Student: What is the target, and where does the binder sit?

Tutor: The target is a regucalcin from Lachnospiraceae. A helical minibinder of 89 residues lies across a patch of its loops and neighboring strands. All the structures are models, and each effect on binding comes from a calculation rather than an experiment.

Student: The target sequence is MKHRRDVIATGLQLGEGCIWDQARNKVHFVDIEGFTIYSYSLHDKTLEAFNMGDYVGCIALNDQGDLIAAVRNKIIRLNLSTGMQEPVMQISLPAHIRFNDGKLDPYGNLWVGTMAIDQNHPKAQGAGSLYCIKEGRVISKYDGFTISNGLVWNPSGDKFYHIDTPAQKIDVYDVVEEGVLSNKKTAVSIDEKEGAPDGMCMDGRGQLWVAMWGGGKVQCYDPGTGAKIKEVQVPDPNVSCCIIGGGNKNLLFVTTAQDEHNNLGKLYMFTGDHMQEEWY

The binder starts as DKKKSDRQSRRIYRKILKEFRREGVSEAAEEDFKAIAREKLREVDREGFVRVSKLLVKILGYRYRLPKEQVARLVEKVEELDEEEKEED

Predicted starting complex, target first:
């Protein structure tokens, strides 16, 4: 795969949660452990920062153009024009549990997972949950995850793909109705040599692009066969999230996290060959 | 059988499109429905197609900001079309 690689942001402790804002021509992302939401304009090549004061697990763009941010145990609406923050709700979580990855479903509801902040804690295994939040209320909850991470729906909205990172696989569920999952199966088994699966998005062909923590790459899978299709090499080992963006869907944004040598994480932008439409 | 189920699904599909036009659903929403539903006609049986169609109506209702009552009428129409196909057997 031939592509150009640009570094858009640096200095991230734990880059995550990248989303594409088509209307503004911006990529938004978080530094979870840096407590910050970032907004980068492709037009102006400027970076804005919004300090949230606590772990920011994920963000989503609502239908009014505001960011919905999952901050430790709270859901907060952020107005990107004014920087004003408005509480939406909170969930009663143990102090050692925080929100992690999340995404809007096709109905506009926020699905957000949780995890233990300290993964070396003896009770971290199985302590994670996945919540569906509609209009400020929890309408569904699924338990038994350790690190609830990447998630995405197919175009018809009848399949849901989800990663619990230590399980080393991508699960698929049937969507029975709004907020209701059934029939959990393994869509993709991932060899530990590939890295640990983290953030995930879907391309226009229904293929899954997975950030591989410790694997130094984003790996594309066919969810129907479980086969590897292609990959994008990333200079940093701890690849955490990816999203397809750009006006022509020819950009792949990739976040990374601080590595064991204290090299801080980044936001990368990979430009694909637009004539081949490699990730659309 | 599978051939009968496929014929029933295609009839339901066409009648849903007719109902979209009766309800004044935008051309954009109709085109989104067509694109996704055509693929599903090849993948699922009639029961599956009815289920996905109801999901799609709700999803498109959110995406195109359709009135809540209009979405409810469209979902009910999909259910009626399913029952009509069962009865004509």
């Amino acid at each position: 795969m031939k592509h150009r690689r640009d570094v858009i942001a640096t200095g991230l402790q734990l880059g995550e949660g990248c989303i594409w804002d088509q209307a503004r021509n911006k990529v938004h992302f978080v530094d979870i452990e840096g407590f910050t939401i970032y907004s980068y304009s492709l037009h102006d090549k400027t970076l804005e920062a919004f300090n949230m004061g606590d772990y920011v697990g994920c963000i989503a763009l609502n239908d009014q153009g505001d960011l919905i941010a999952a901050v430790r145990n709270k859901i907060i609406r952020l107005n990107l024009s004014t920087g004003m923050q408005e509480p939406v709700m909170q969930i009663s979580l143990p102090a050692h549990i925080r929100f992690n990855d999340g995404k809007l479903d096709p109905y506009g509801n926020l699905w957000v997972g949780t995890m233990a902040i300290d993964q070396n804690h003896p009770k971290a295994q199985g302590a994670g949950s996945l919540y569906c939040i509609k209009e400020g209320r929890v309408i569904s909850k699924y338990d038994g995850f350790t690190i609830s991470n990447g998630l995405v729906w197919n175009p018809s909205g009848d399949k849901f793909y989800h990663i619990d990172t230590p399980a080393q696989k991508i699960d698929v569920y049937d969507v029975v109705e709004e907020g209701v999952l059934s029939n959990k199966k393994t869509a993709v088994s991932i060899d530990e040599k590939e890295g640990a699966p983290d953030g995930m998005c879907m391309d226009g062909r229904g293929q899954l692009w997975v950030a591989m923590w410790g694997g130094g790459k984003v790996q594309c899978y066919d969810p129907g066969t479980g086969a590897k299709i292609k990959e994008v090499q990333v200079p940093d080992p701890n690849v955490s999230c990816c999203i397809i963006g750009g006006g022509n869907k020819n950009l792949l944004f990739v976040t990374t996290a601080q590595d064991e040598h204290n090299n801080l994480g980044k936001l990368y932008m990979f430009t694909g060959d637009h004539m081949q439409e490699e990730w659309y | 059988d599978k051939k009968k189920s496929d014929r029933q699904s295609r009839r339901i599909y066409r009648k849903i499109l007719k109902e979209f036009r009766r309800e004044g659903v935008s051309e954009a929403a109709e085109e989104d429905f067509k694109a996704i539903a055509r693929e599903k006609l090849r993948e699922v049986d009639r029961e599956g197609f009815v289920r996905v169609s109801k999901l799609l109506v709700k999803i498109l209702g959110y995406r195109y900001r359709l009135p809540k009552e209009q979405v409810a009428r469209l979902v009910e129409k999909v259910e009626e079309l399913d029952e009509e196909e069962k009865e004509e057997d």

What touches what?

Tutor: From the binder's second helix, Ile36 and Lys40 meet target Ser156, and Lys40 pairs with target Asp158. Its third helix runs past target Pro106, Tyr107, Gly108, Asp158 and Val175, and Arg65, in the following loop, reaches target Asp63. Each variant is compared with the baseline, the best design so far.

Student: What does K40E+Y62H do?

Tutor: The pair is predicted to be very harmful. Binder Lys40 had a salt bridge with target Asp158, and binder Tyr62 rested against target Tyr107 and Gly108. The variant has no reliable placement, so its contacts are unknown. Glutamate could repel Asp158 and histidine could cover less surface, but the two effects cannot be separated.

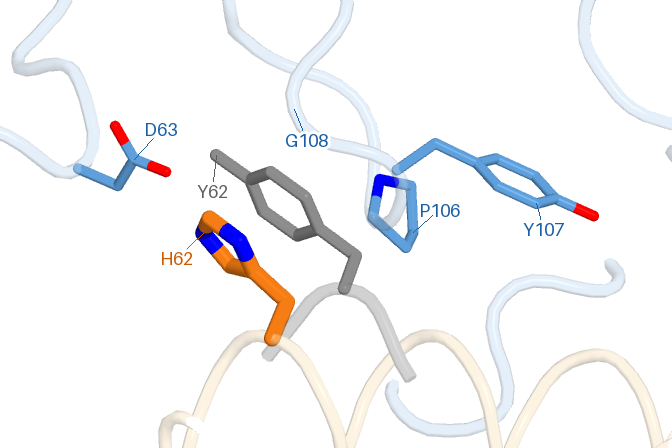
Y62H near target Asp63, Pro106, Tyr107 and Gly108, with the old side chain gray, the new one orange and target residues blue. The close-ups each come from a single predicted structure, whose polar contacts are dashed; the text counts only contacts that most of the models share.

Student: And L55V, in the third helix?

Tutor: Predicted affinity decreases. Binder Leu55 lay against target Asp158, and with valine the model cannot settle on a binding arrangement. Valine is shorter and less suited to helices, so it may fail to reach across the interface.

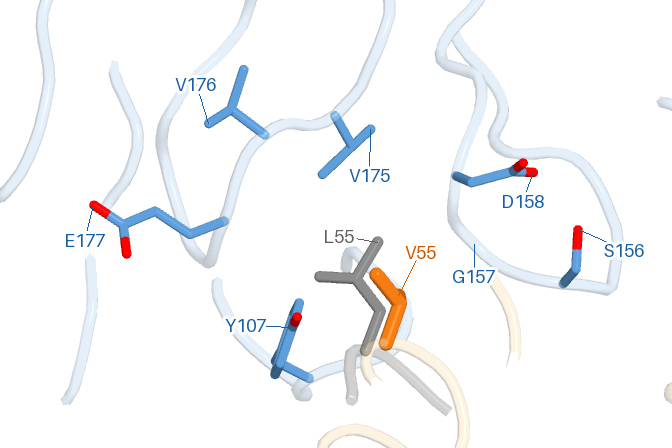
L55V near target Tyr107, Asp158 and Val175.

Student: How does K40R fare?

Tutor: It is computed to be favorable and becomes the baseline. Like lysine, binder Arg40 touches target Ser156 and forms a salt bridge with Asp158, although binder Leu56 loses its contact with Ser156. The contacts alone don't explain the gain; arginine's broad, charged tip may engage the carboxylate better.

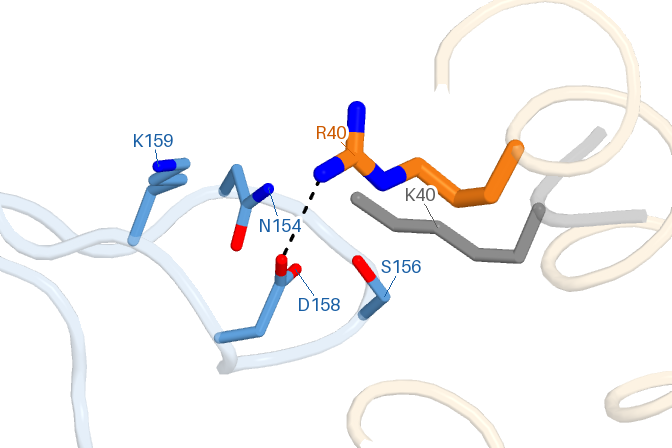
K40R near target Ser156, Asp158 and Lys159.

Student: What about R51I?

Tutor: Predicted affinity increases, so Ile51 joins Arg40 in the baseline. Binder Arg51 initially hydrogen-bonded to the backbone of target Val175, but after K40R it only grazed Asp158, Asp174 and Val175. Isoleucine sits against target Val176, while binder Lys58 regains target Tyr107 and binder Arg65 regains its hydrogen bond to Asp63. A compact hydrophobic group may suit this strand better than a long, loosely engaged charge.

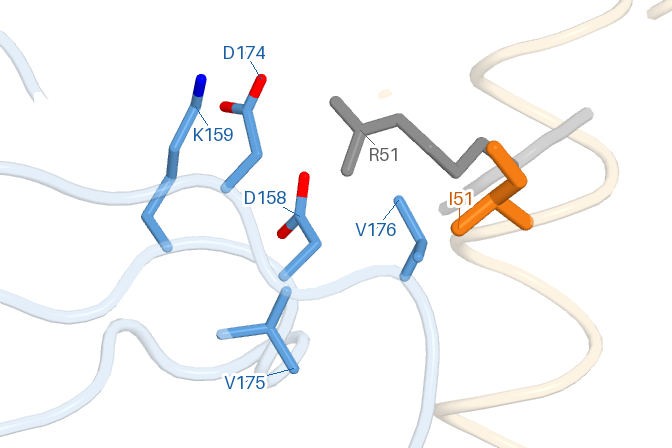
R51I near target Asp158, Asp174, Val175 and Val176.

Student: What happens next door with V52Q?

Tutor: It is computed to be strongly unfavorable. Binder Val52 nestled against target Asp158, whereas the glutamine variant finds no dependable position on the target. The space probably suits a small nonpolar side chain, even though the partner is acidic.

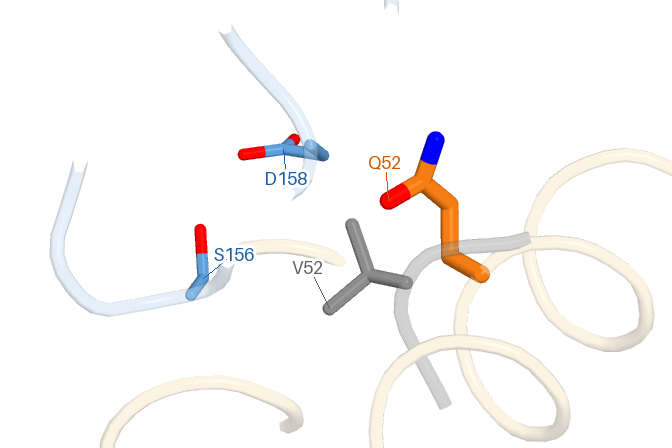
V52Q near target Ser156 and Asp158.

Student: What is the effect of G48K?

Tutor: It is predicted to be harmful. Binder Gly48, in the third helix, had no consistent contact. Lysine forms salt bridges with target Asp158 and Asp174, but also approaches the positive target Lys159, and binder Ile51 loses Val176. Repulsion and lost packing may outweigh the new charge pairs.

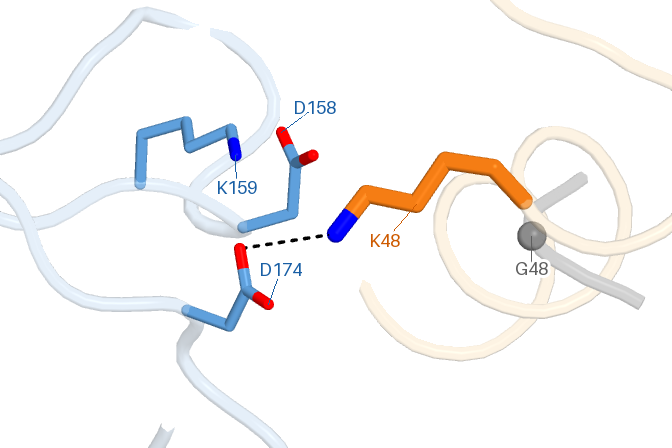
G48K near target Asp158, Lys159 and Asp174.

Student: And L41Q, in the second helix?

Tutor: It is predicted to be harmless, but without a gain it is not kept. Neither leucine nor glutamine at binder position 41 steadily touches the target, which probably explains the tolerance. Elsewhere, binder Arg65 gains a salt bridge with target Asp63, and binder Arg40 comes near the like charge of target Lys159.

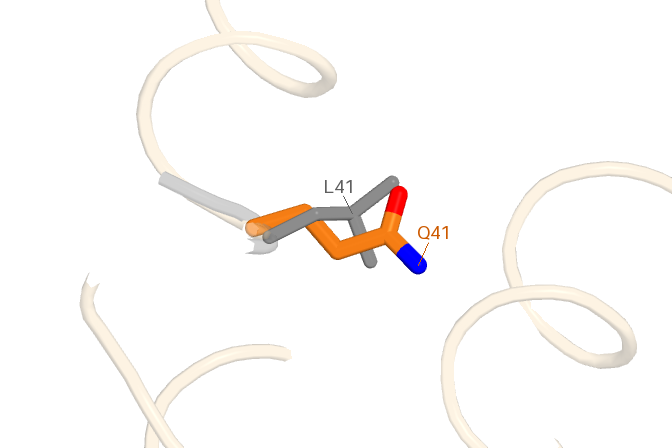
L41Q, with no target residue near enough to be drawn.

Student: How about R65Y?

Tutor: Predicted affinity decreases sharply. Binder Arg65 donated a hydrogen bond to the backbone of target Asp63, and tyrosine merely brushes that residue. A rigid, neutral ring seems a poor substitute for a flexible, positive donor at this acidic loop.

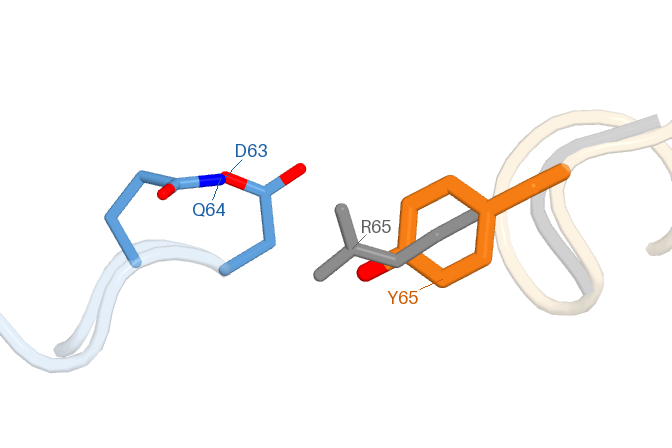
R65Y near target Asp63 and Gln64.

Student: What comes of V52R+K58L?

Tutor: Together they are computed to be highly unfavorable. Binder Val52 contacted target Asp158 and binder Lys58 lay along target Tyr107; now no trustworthy complex emerges. Crowding at position 52 would agree with V52Q, but losing Lys58 could also contribute.

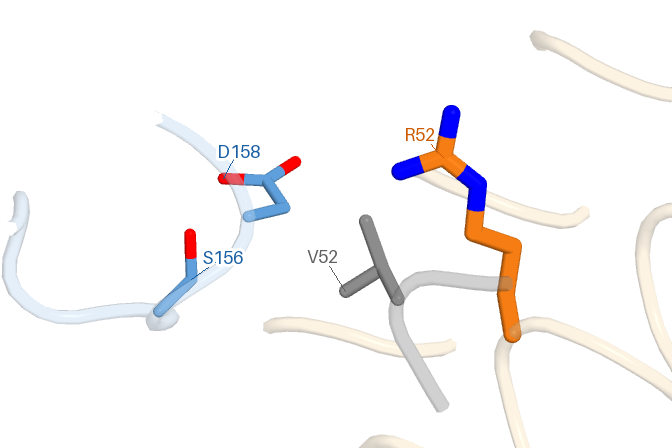
V52R near target Ser156 and Asp158.

Student: And I59S+R65K?

Tutor: This pair is predicted to be helpful, and both mutations enter the baseline. Binder Ser59 touches target Pro106 and Tyr107, as isoleucine did. Binder Lys65 keeps the backbone hydrogen bond to target Asp63 and also rests against that residue. Binder Leu55 gains target Tyr107 and Val175, and binder Lys68, in the fourth helix, gains a salt bridge with target Glu135. A smaller residue at 59 might let the helix settle closer, but neither mutation can be credited alone.

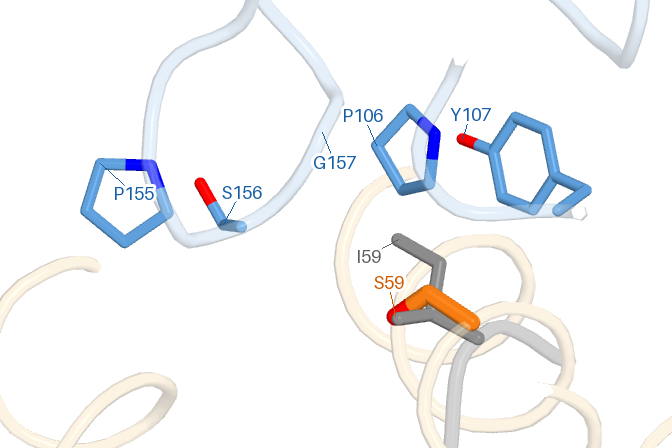
I59S near target Pro106, Tyr107 and Ser156.

Student: What does D32E+R63K change?

Tutor: Predicted affinity is essentially unchanged, and the baseline stays. These binder positions, in the second and third helices, make no lasting target contact before or after. Both mutations also preserve charge, so there is probably little to disturb.

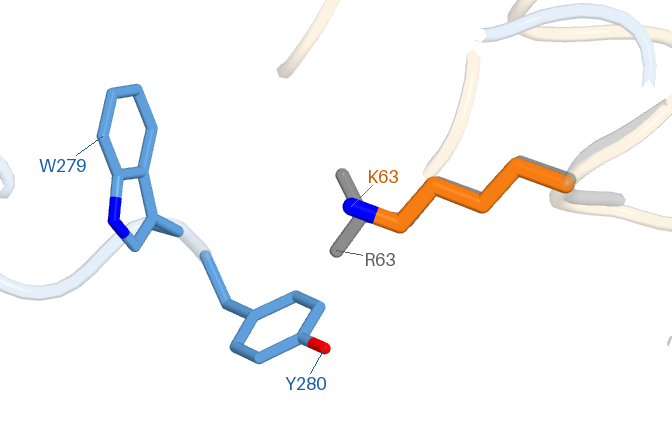
R63K near target Trp279 and Tyr280.

Student: How does R40H do?

Tutor: It is predicted to be very harmful. Binder His40 hydrogen-bonds to target Ser156, but arginine's salt bridge with Asp158 disappears, and binder Leu55 loses target Tyr107. Histidine is shorter and mostly neutral, which suggests this position needs both reach and positive charge.

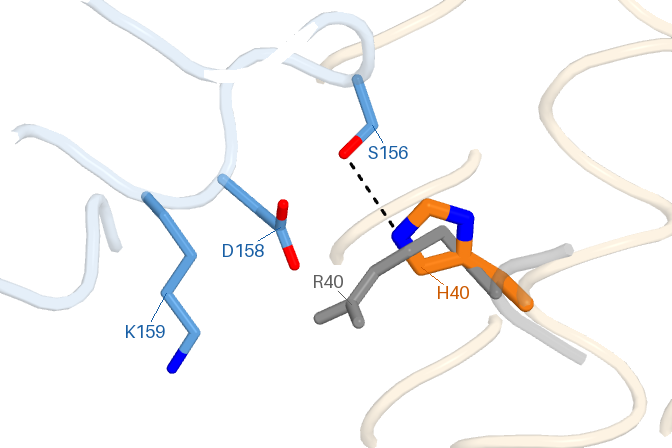
R40H near target Ser156, Asp158 and Lys159.

Student: And Y62I?

Tutor: Predicted affinity decreases greatly. Binder Tyr62 spanned target Asp63, Tyr107 and Gly108, while isoleucine reaches only Tyr107. Binder Lys65 also loses its hydrogen bond to Asp63, and binder Lys68 its bridge to target Glu135. The broad ring appears to steady this whole end of the interface.

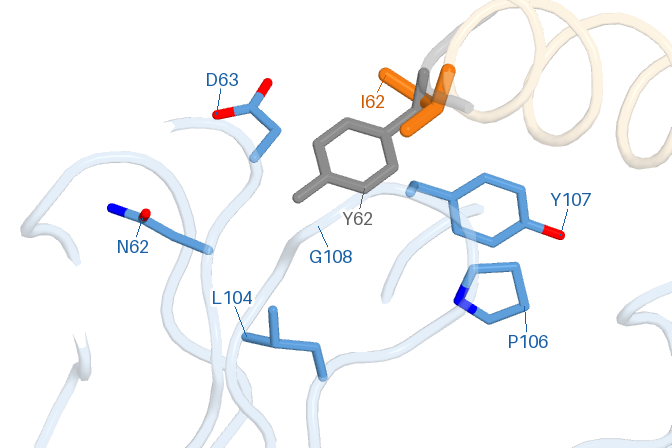
Y62I near target Asp63, Tyr107 and Gly108.

Student: What about R40K+L55R?

Tutor: The combination is computed to be strongly unfavorable. Binder Arg40 paired with target Asp158, and binder Leu55 sat among target Tyr107, Asp158, Val175 and Glu177; the variant cannot be placed with confidence. Lysine at 40 supported an interface in the starting design, so a bulky charge at 55 is the likelier cause, though it is not isolated here.

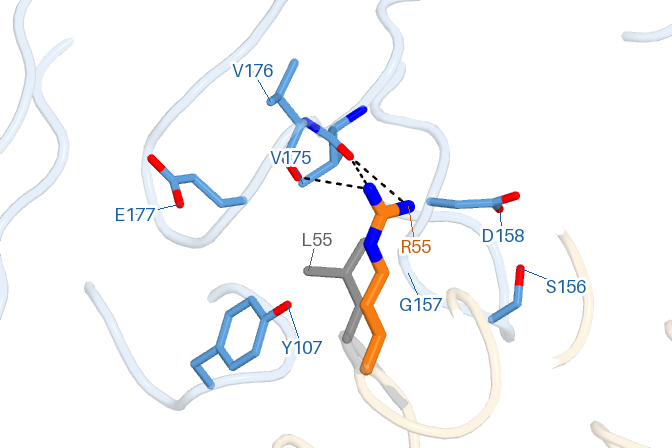
L55R near target Tyr107, Asp158, Val175 and Glu177.

Student: What happens with L55M?

Tutor: It is predicted to be very harmful. Binder Met55 retains leucine's contacts with target Tyr107, Asp158 and Val175, missing only Glu177. That small difference hardly explains so large a drop. Taken with valine, it suggests that leucine's particular length and branching matter, beyond being hydrophobic.

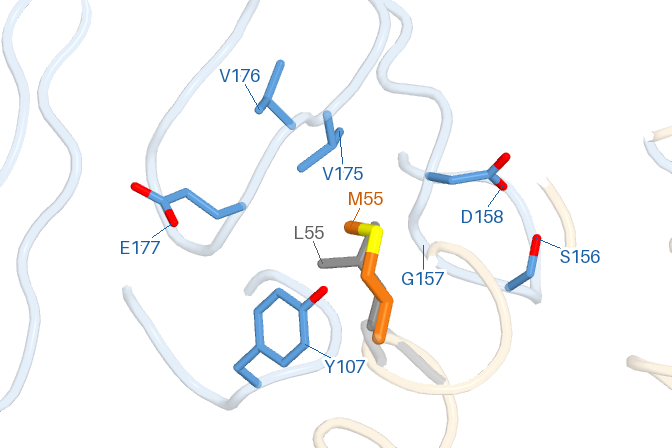
L55M near target Tyr107, Asp158, Val175 and Glu177.

Student: And I36A?

Tutor: Predicted affinity decreases. Binder Ala36 still touches target Pro155 and Ser156, as isoleucine did, but presumably covers less of them. Binder Leu56 regains Ser156, and binder Arg40 presses against target Asp158 while nearing the positive Lys159, so the helices may shift slightly.

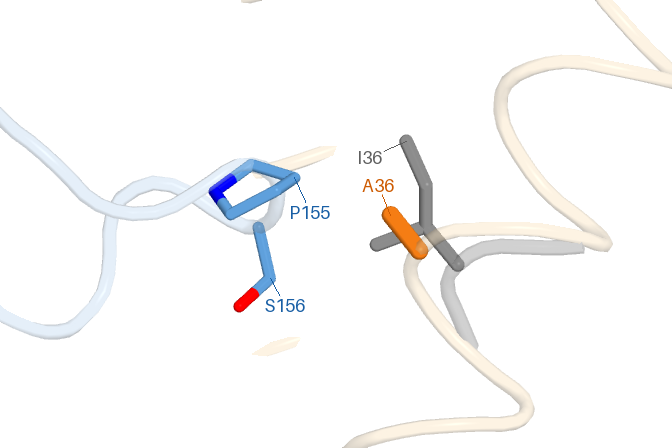
I36A near target Pro155 and Ser156.

Student: Which design comes out best overall?

Tutor: The one carrying K40R+R51I+I59S+R65K, with a confidently modelled interface and a predicted affinity far above the starting design's. Its sequence is DKKKSDRQSRRIYRKILKEFRREGVSEAAEEDFKAIARERLREVDREGFVIVSKLLVKSLGYRYKLPKEQVARLVEKVEELDEEEKEED

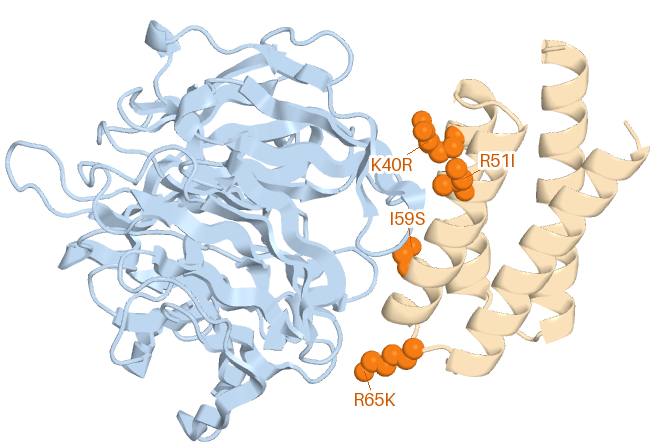
The whole final complex, with the target pale blue, the binder pale orange and side chains that differ from the start as orange spheres.

Student: So what does this target want from a binder?

Tutor: The predictions favor a long, positive side chain at binder position 40, with arginine the best tried, to pair with target Asp158. Around it they favor fitted nonpolar residues: Ile36 against target Pro155 and Ser156, Val52 against Asp158, and leucine specifically at 55, among Tyr107, Asp158, Val175 and Glu177. Isoleucine is preferred to arginine at 51, although its contact with target Val176 is not evident in the final model.

Farther along, they favor the ring of binder Tyr62 across target Asp63, Tyr107 and Gly108, and a flexible, positive donor at 65 for the Asp63 backbone. Binder Ser59, favored together with Lys65, meets target Pro106 and Tyr107. Binder Lys58 and Lys68 add salt bridges with target Glu178 and Glu135, though neither is tested alone.

The predictions argue against removing the positive charge at 40, shrinking 36, putting long polar side chains at 52, replacing Leu55 or Tyr62, and placing tyrosine at 65. They also disfavor lysine at 48, beside target Lys159: this surface is rich in acids, but extra positive charge has to fit its neighbors too.